Researcher: The target is a bacterial GIY-YIG domain-containing protein: MFHYVYVLESLKNSSLYVGLTKNLKTRLQEHNRGLNFSTKSHKPWRIVYCEAFLNGDDAVRRERYLKTNQGARLLKRMLKEYFYSKRLKN

The starting antibody Fv, numbered sequentially along each chain, is: VH: QVQLVQSGAEVKKPGASVKVSCKAFGYTFTGYEIHWVRQAPGQGLEWVGWIDPNSGDTNYAQKFQGRVTMTRDTSISTAYMELSRLRSDDTAVYYCARLLVFYWAGDDGQYWGQGTMVTVSS VL: DIQMTQSPSSVSASVGDRVTIACRASQSVSNLLNWYQQRPGKAPQLLIYAASFLESGVPSRFSGSGSGTDFTLTINSLQPEDFATYYCQQDWDDNVTFGGGTKLEIK

In silico complex, binder last:
């Protein structure tokens, strides 16, 4: 039913990926099996953020936005405690 | 191939202004911030600020607030940095750079312009 | 602004040496710390991002470590092409800051 806009972080190199799917579990497995050209080189990946939309066009617009500079700075602010927590564990 | 090409060297007198250009090639100009970084002869790197070419939003180092203006012209994929009320200690190489807020999967990293020497002397 | 302090400001070393360069932030920057190499007359080049990850094409003799406020760049088995100036740069804040640099010279 929902369209999920999700953000992955590579456990290999900390790079990020934004994607869109109706099934988060299946899509994450595909990324970690190397089935996506953009993400295969830096697996494994974990989901660090997601948003759910009933309307697919709203989800597509959001996915595009999160790839922009403004969207990236928004992600940095939204995930500040996540990045802070990583620092404390190291 | 991504490339940033800057305008040529400038010689200015104290009190004047300088405007340095940075033309982007090989990528979607509005998708990435352009940062400006300067380096005085024999000195370290000093961040001047960034511009988001899509929105025109800017963020300047406090040292340059009130003296620097960053603009862009998206129709020619060009960013500009203008520094006013020049002093001799503004003598530096000025770089533009495409830096990333995050490293996205599939992105090919950072790119730096060749630098523009600005000399301020009487 | 987050102040970045590098030490030492310069180091003399021989080919084959192990060199360690330190960078300290005035407040936590998490792991959002980059290292750059700058050869004379050239623009800086990214070596390490997110404290410990090598940029594509960077030799494995380079490594980065640390998080929070204290960071280290290590060069194992120094090569002739490594004589350059090295900068740390924090990426945590919207206001970017660089360290003062460490000049690595041949002994």
């Amino acid at each position: 039913m929902f369209h999920y806009v999700y953000v992955l972080e590579s456990l290999k190199n900390s790079s990020l990926y934004v994607g869109l799917t109706k099934n988060l579990k299946t899509r994450l497995q595909e990324h970690n099996r190397g089935l996506n050209f953009s993400t295969k080189s830096h697996k494994p990946w974990r989901i660090v953020y997601c948003e759910a939309f009933l309307n697919g066009d709203d989800a597509v617009r959001r996915e595009r936005y999160l790839k922009t500079n403004q969207g990236a700075r928004l992600l940095k602010r939204m995930l500040k405690e996540y990045f802070y927590s990583k620092r404390l564990k190291n | 191939q991504v490339q940033l090409v800057q305008s040529g060297a400038e010689v200015k007198k104290p009190g004047a202004s300088v405007k340095v250009s940075c033309k982007a090639f090989g990528y979607t100009f509005t998708g990435y911030e352009i940062h400006w970084v300067r380096q005085a002869p024999g000195q370290g790197l000093e961040w001047v600020g960034w511009i988001d070419p899509n929105s025109g939003d800017t963020n300047y180092a406090q040292k340059f607030q009130g003296r620097v203006t960053m603009t862009r012209d998206t129709s020619i994929s060009t960013a500009y940095m203008e520094l006013s009320r020049l002093r001799s200690d503004d003598t530096a190489v000025y770089y533009c750079a495409r830096l990333l807020v995050f490293y996205w999967a599939g992105d090919d990293g950072q790119y730096w312009g060749q630098g523009t020497m600005v000399t301020v002397s009487s | 602004d987050i102040q970045m302090t590098q030490s030492p400001s310069s180091v003399s070393a021989s080919v084959g040496d192990r060199v360690t360069i330190a960078c300290r932030a005035s407040q936590s920057v998490s792991n959002l710390l980059n290292w750059y190499q700058q050869r004379p007359g050239k623009a800086p080049q990214l070596l390490i991002y997110a404290a410990s990850f090598l940029e594509s094409g960077v030799p494995s003799r380079f490594s980065g470590s640390g998080s929070g406020t204290d960071f280290t760049l290590t060069i194992n088995s120094l090569q002739p092409e490594d004589f350059a100036t090295y900068y740390c740069q924090q990426d945590w804040d919207d206001n970017v800051t660089f360290g003062g640099g460490t000049k690595l010279e041949i002994k």

Modeller: All structures and binding effects here are computed predictions, so experiments might show something different.

Researcher: With heavy Y103I, does the binder become less sticky toward the target?

Modeller: No, it is predicted to be about equally sticky. This CDR-H3 residue makes a backbone-to-backbone hydrogen bond with target Leu16, which isoleucine preserves. It adds a contact with target Ser15, while heavy Trp104 loses one with target Tyr17. These changes may offset each other, and tyrosine stays.

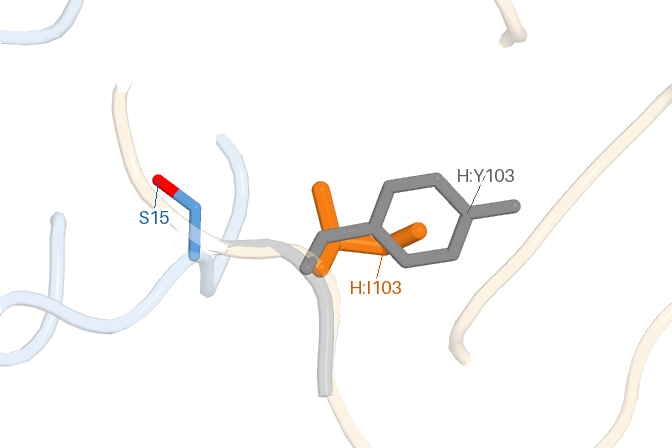
Heavy Y103I beside target Ser15, with the old side chain gray, the new one orange and the target blue. Here and below, any dashes link polar atoms that lie close in one sampled model; the text counts only contacts that most of the models share.

Researcher: I need a binder at least as good as the starting design. Does heavy E33R clear that bar?

Modeller: No, its predicted binding falls far short. Heavy Glu33, in CDR-H1, rests against target Asn69 and forms a salt bridge with target Arg73. The variant cannot be placed reliably, but reversing the charge probably turns that attraction into repulsion.

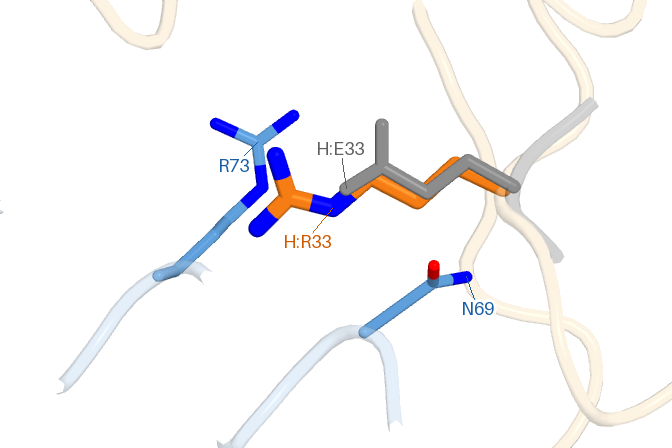
Heavy E33R laid onto the earlier design's pose, with target Asn69 and Arg73.

Researcher: Does the antibody bind better with heavy F102L?

Modeller: Yes, it is predicted to bind better. In CDR-H3, phenylalanine touches target Leu16, Ala72, Lys76 and Phe83, and leucine trades Phe83 for Leu75. Heavy Trp104 also reaches target Leu75. Heavy Val101 gains packing and a backbone hydrogen bond with target Lys76, while light Trp92 loses its bond to that lysine. The smaller, branched side chain may let the loop settle closer to the target helix. Leucine is carried forward.

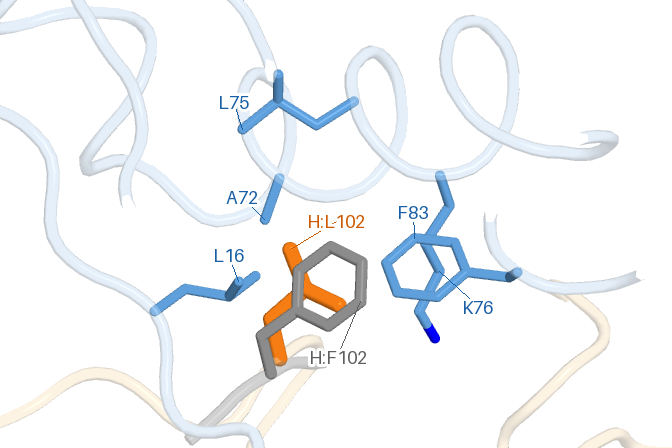
Heavy F102L among target Leu16, Ala72, Leu75, Lys76 and Phe83.

Researcher: Does adding heavy W104L make the binder less sticky?

Modeller: Yes, much less sticky in the prediction. This CDR-H3 tryptophan spans target Leu16, Tyr17 and Val18 on a strand and Leu75 on a helix. With leucine, no dependable arrangement emerges. It is hydrophobic too, but probably too small to cover that surface.

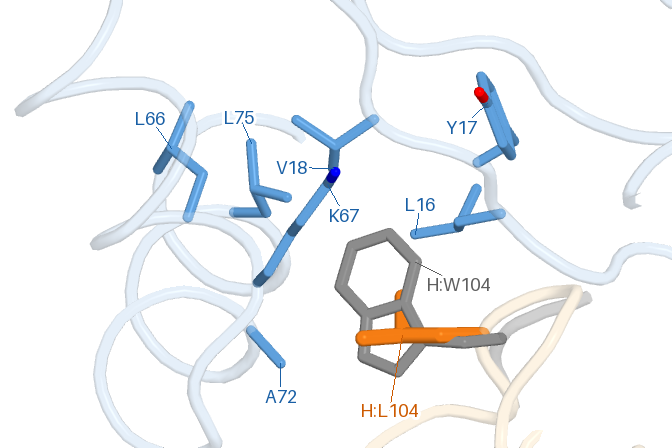
Heavy W104L with target Leu16, Tyr17, Val18, Ala72 and Leu75.

Researcher: Is the heavy V101W variant at least as good as the best design so far?

Modeller: No, it is predicted to fall short. Valine, in CDR-H3, lies against target Asn69, Ala72, Arg73 and Lys76. Tryptophan loses the Asn69 contact and the backbone bond to Lys76, and heavy Leu102 comes away from target Leu75 and Lys76. The extra bulk seems to unseat its neighbour.

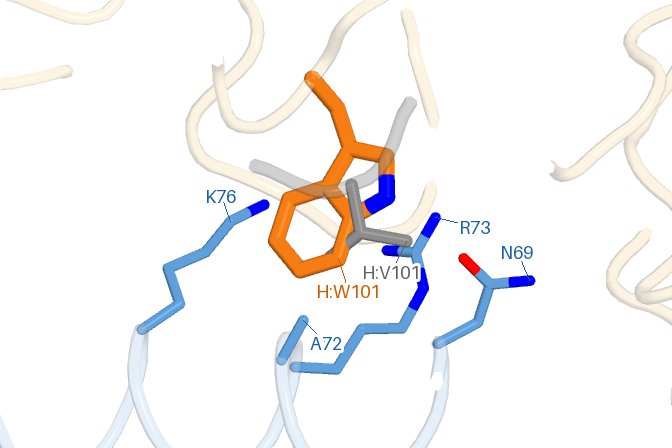
Heavy V101W beside target Asn69, Ala72, Arg73 and Lys76.

Researcher: Does it bind better with heavy A105D?

Modeller: No, computed binding is far worse. This CDR-H3 alanine hydrogen-bonds backbone to backbone with target Leu16 and nestles against target Tyr17 and Trp45. The variant's placement is uncertain, but burying a charge against those rings would likely cost hydration with little in return.

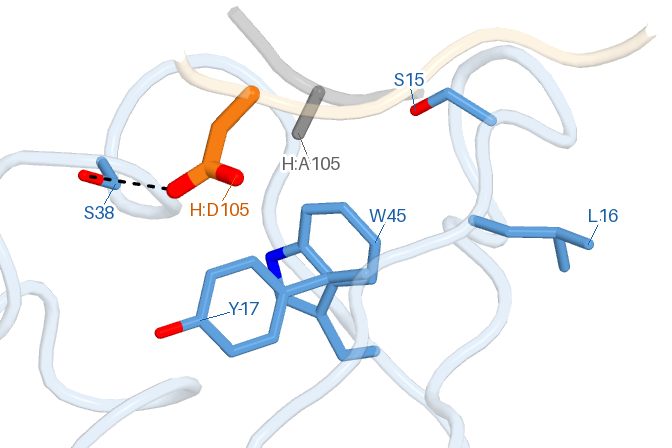
Heavy A105D near target Leu16, Tyr17 and Trp45.

Researcher: With heavy Y103N, does the binder become less sticky?

Modeller: Yes, it is expected to be less sticky. Asparagine keeps the backbone bond to target Leu16 and touches target Ser15. However, heavy Val101 loses its hold on target Lys76, and heavy Leu102 leaves target Leu75. Since isoleucine is tolerated in the starting design, a small polar residue may support the loop less well than a more hydrophobic one.

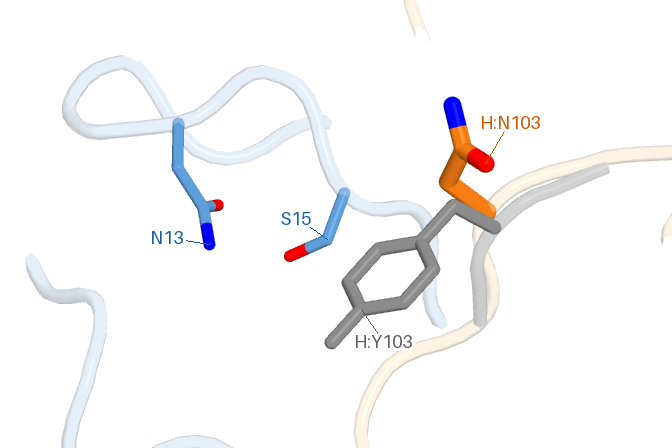
Heavy Y103N beside target Asn13 and Ser15.

Researcher: Does heavy V101L at least match the best design so far?

Modeller: No, its modelled binding falls short. Leucine still touches target Asn69, Ala72 and Arg73, but gives up valine's packing and backbone bond with Lys76. Heavy Leu102 again loses target Leu75, suggesting that even one extra carbon disturbs the fit.

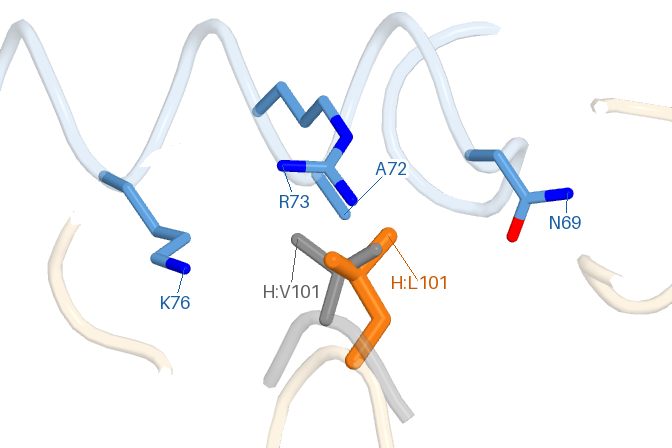
Heavy V101L with target Asn69, Ala72, Arg73 and Lys76.

Researcher: Is binding better with light L32F?

Modeller: Yes, predicted binding is better. Leucine in CDR-L1 only grazes target Lys76, whereas phenylalanine lies against both Lys76 and Phe83. Light Trp92 regains its backbone bond to that lysine, though heavy Val101 stops packing there. The ring plausibly fills space between the lysine's hydrocarbon stem and the target's aromatic ring. This mutation joins heavy F102L.

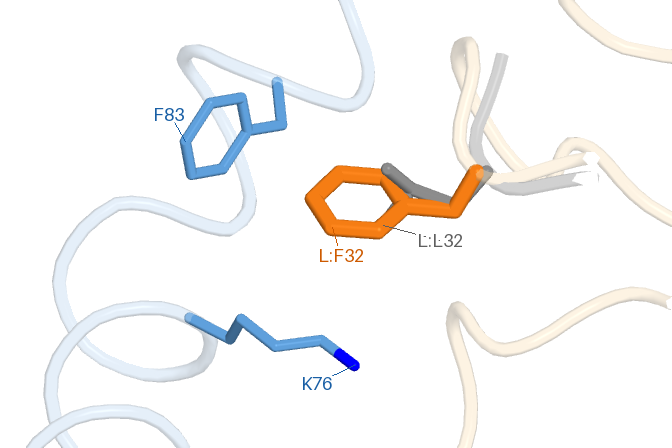
Light L32F beside target Lys76 and Phe83.

Researcher: Does heavy L102Q leave the binder less sticky?

Modeller: Yes, it is predicted to be far less sticky. Leucine sits among target Leu16, Ala72, Leu75 and Lys76, a largely nonpolar site. Glutamine yields no trustworthy bound structure, perhaps because its amide would lack hydrogen-bond partners there.

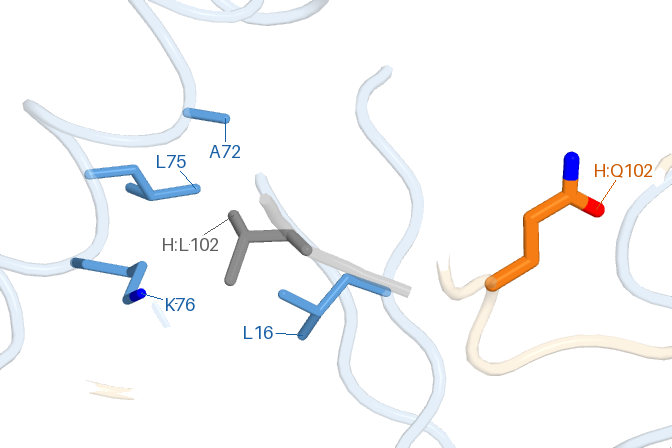
Heavy L102Q laid onto the earlier design's pose, with target Leu16, Ala72, Leu75 and Lys76.

Researcher: Taking the best design so far as the bar, does heavy V101Y clear it?

Modeller: No, it falls short in the prediction. Tyrosine touches and hydrogen-bonds to target Lys76, but loses valine's contact with target Asn69. Heavy Leu102 also loses target Leu75 and Lys76. As with tryptophan and leucine, enlarging this position appears to spoil the packing next door.

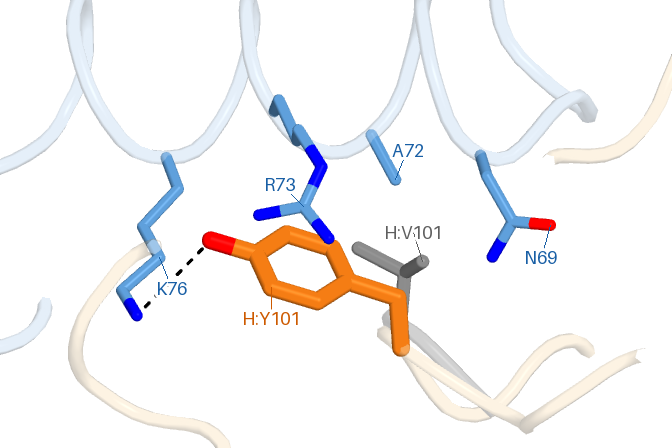
Heavy V101Y near target Asn69, Ala72, Arg73 and Lys76.

Researcher: Does the antibody bind better with light D94Q?

Modeller: No, computed binding is about the same, so aspartate stays. In CDR-L3 it forms a salt bridge with target Arg73, which glutamine only brushes. The contacts don't explain why that loss costs so little, although heavy Glu33 may be partner enough for the arginine.

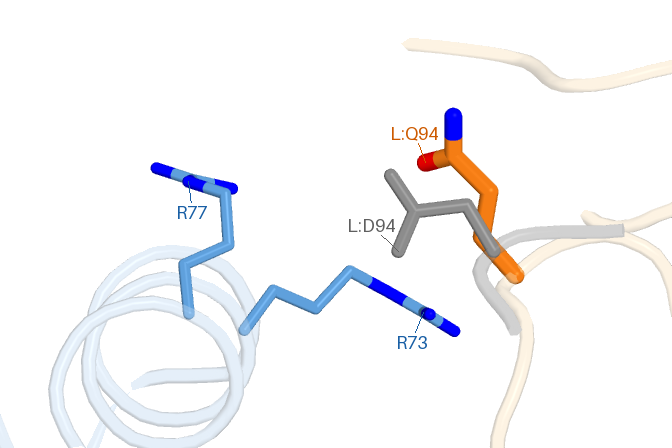
Light D94Q beside target Arg73 and Arg77.

Researcher: Is the heavy A105W variant less sticky?

Modeller: Yes, less sticky as modelled. Tryptophan keeps the backbone bond to target Leu16 and the contact with Trp45, swaps target Tyr17 for His42, and hydrogen-bonds to the backbone of target Ser38. Heavy Asp52 gains a hydrogen bond to target Gln70 and heavy Trp104 reaches target Lys67, but light Trp92 loses its bond to target Lys76. Accommodating the ring may shift the interface at a cost the added contacts cannot repay.

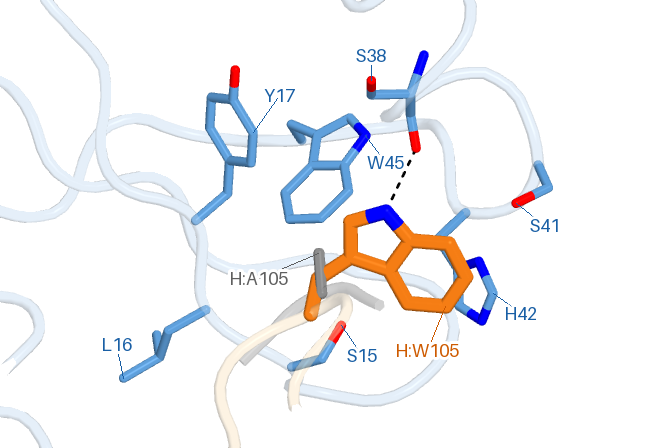
Heavy A105W among target Leu16, Tyr17, Ser38, His42 and Trp45.

Researcher: Does heavy Y32F measure up to the best design so far?

Modeller: Yes, it is predicted to roughly match it. Either ring at this CDR-H1 position only skims target Asn69, so the hydroxyl probably contributes little. Tyrosine is retained.

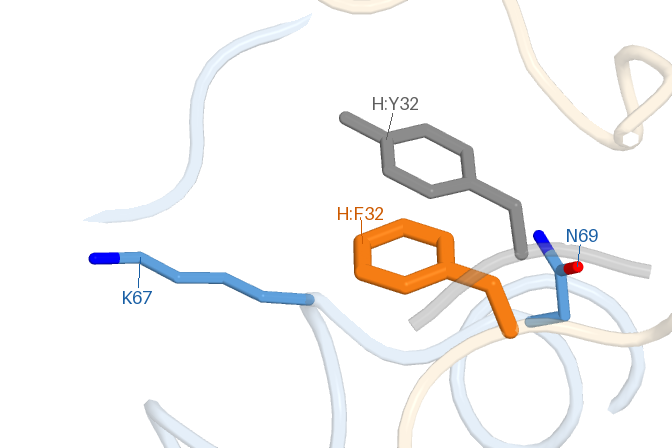
Heavy Y32F near target Lys67 and Asn69.

Researcher: Does light F53I improve binding?

Modeller: No, it is expected to bind about the same. Phenylalanine in CDR-L2 touches Asn13 and Ser14 of the target. Isoleucine keeps only Asn13, while heavy Asp52 picks up target Asn69. A ring seems dispensable here, but with no gain, phenylalanine stays.

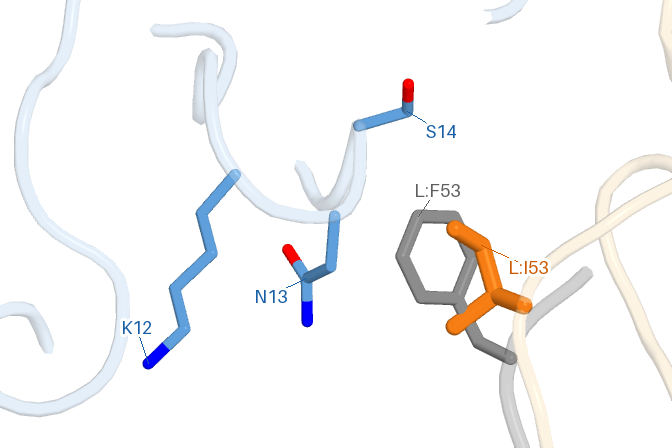
Light F53I beside target Lys12, Asn13 and Ser14.

Researcher: With light S30A, does the binder become less sticky?

Modeller: No, it is predicted to become stickier. Serine in CDR-L1 touches target Phe83 and hydrogen-bonds to its backbone. Alanine gives up that bond and rests against both target Phe83 and Tyr84. A methyl group may suit this aromatic patch better than a hydroxyl that must shed water to bind. The mutation is kept.

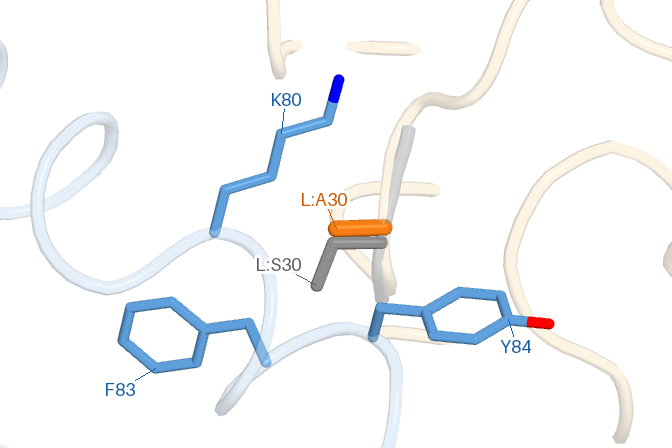
Light S30A, with the old binder laid onto the new pose, beside target Lys80, Phe83 and Tyr84.

Researcher: Which design is best overall?

Modeller: The one combining heavy F102L, light L32F and light S30A. It is predicted to bind far better than the start, with a confidently modelled interface: VH: QVQLVQSGAEVKKPGASVKVSCKAFGYTFTGYEIHWVRQAPGQGLEWVGWIDPNSGDTNYAQKFQGRVTMTRDTSISTAYMELSRLRSDDTAVYYCARLLVLYWAGDDGQYWGQGTMVTVSS VL: DIQMTQSPSSVSASVGDRVTIACRASQSVANFLNWYQQRPGKAPQLLIYAASFLESGVPSRFSGSGSGTDFTLTINSLQPEDFATYYCQQDWDDNVTFGGGTKLEIK

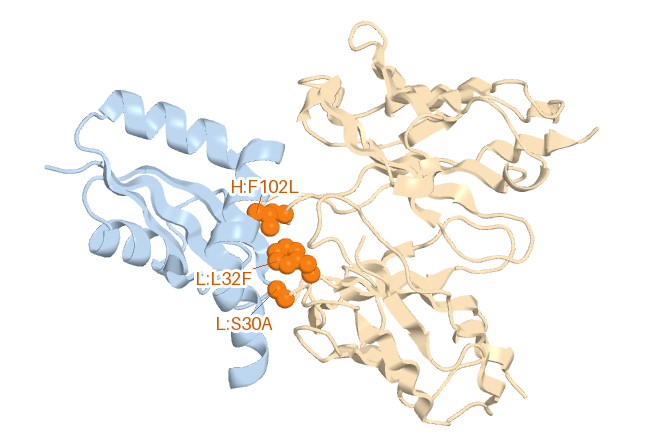
The whole final complex, with the target pale blue, the binder pale orange and side chains that differ from the start as orange spheres.

Researcher: What does this target want from a binder?

Modeller: The predictions favor a hydrophobic CDR-H3 fitted between the target's strand and helix, with heavy positions 103 and 105 bonding to the backbone of target Leu16. On the heavy chain, that means compact valine at 101, leucine at 102, tyrosine or perhaps isoleucine at 103, broad tryptophan at 104 and small alanine at 105. Heavy Glu33 supplies the negative charge for target Arg73.

On the light chain, they favor phenylalanine at 32 and alanine at 30, together covering target Lys76, Phe83 and Tyr84. Heavy 32, light 53 and light 94 appear more forgiving. The predictions argue against a positive charge at heavy 33, extra bulk at heavy 101 or 105, a smaller residue at heavy 104, and strongly polar side chains at heavy 102, 103 or 105.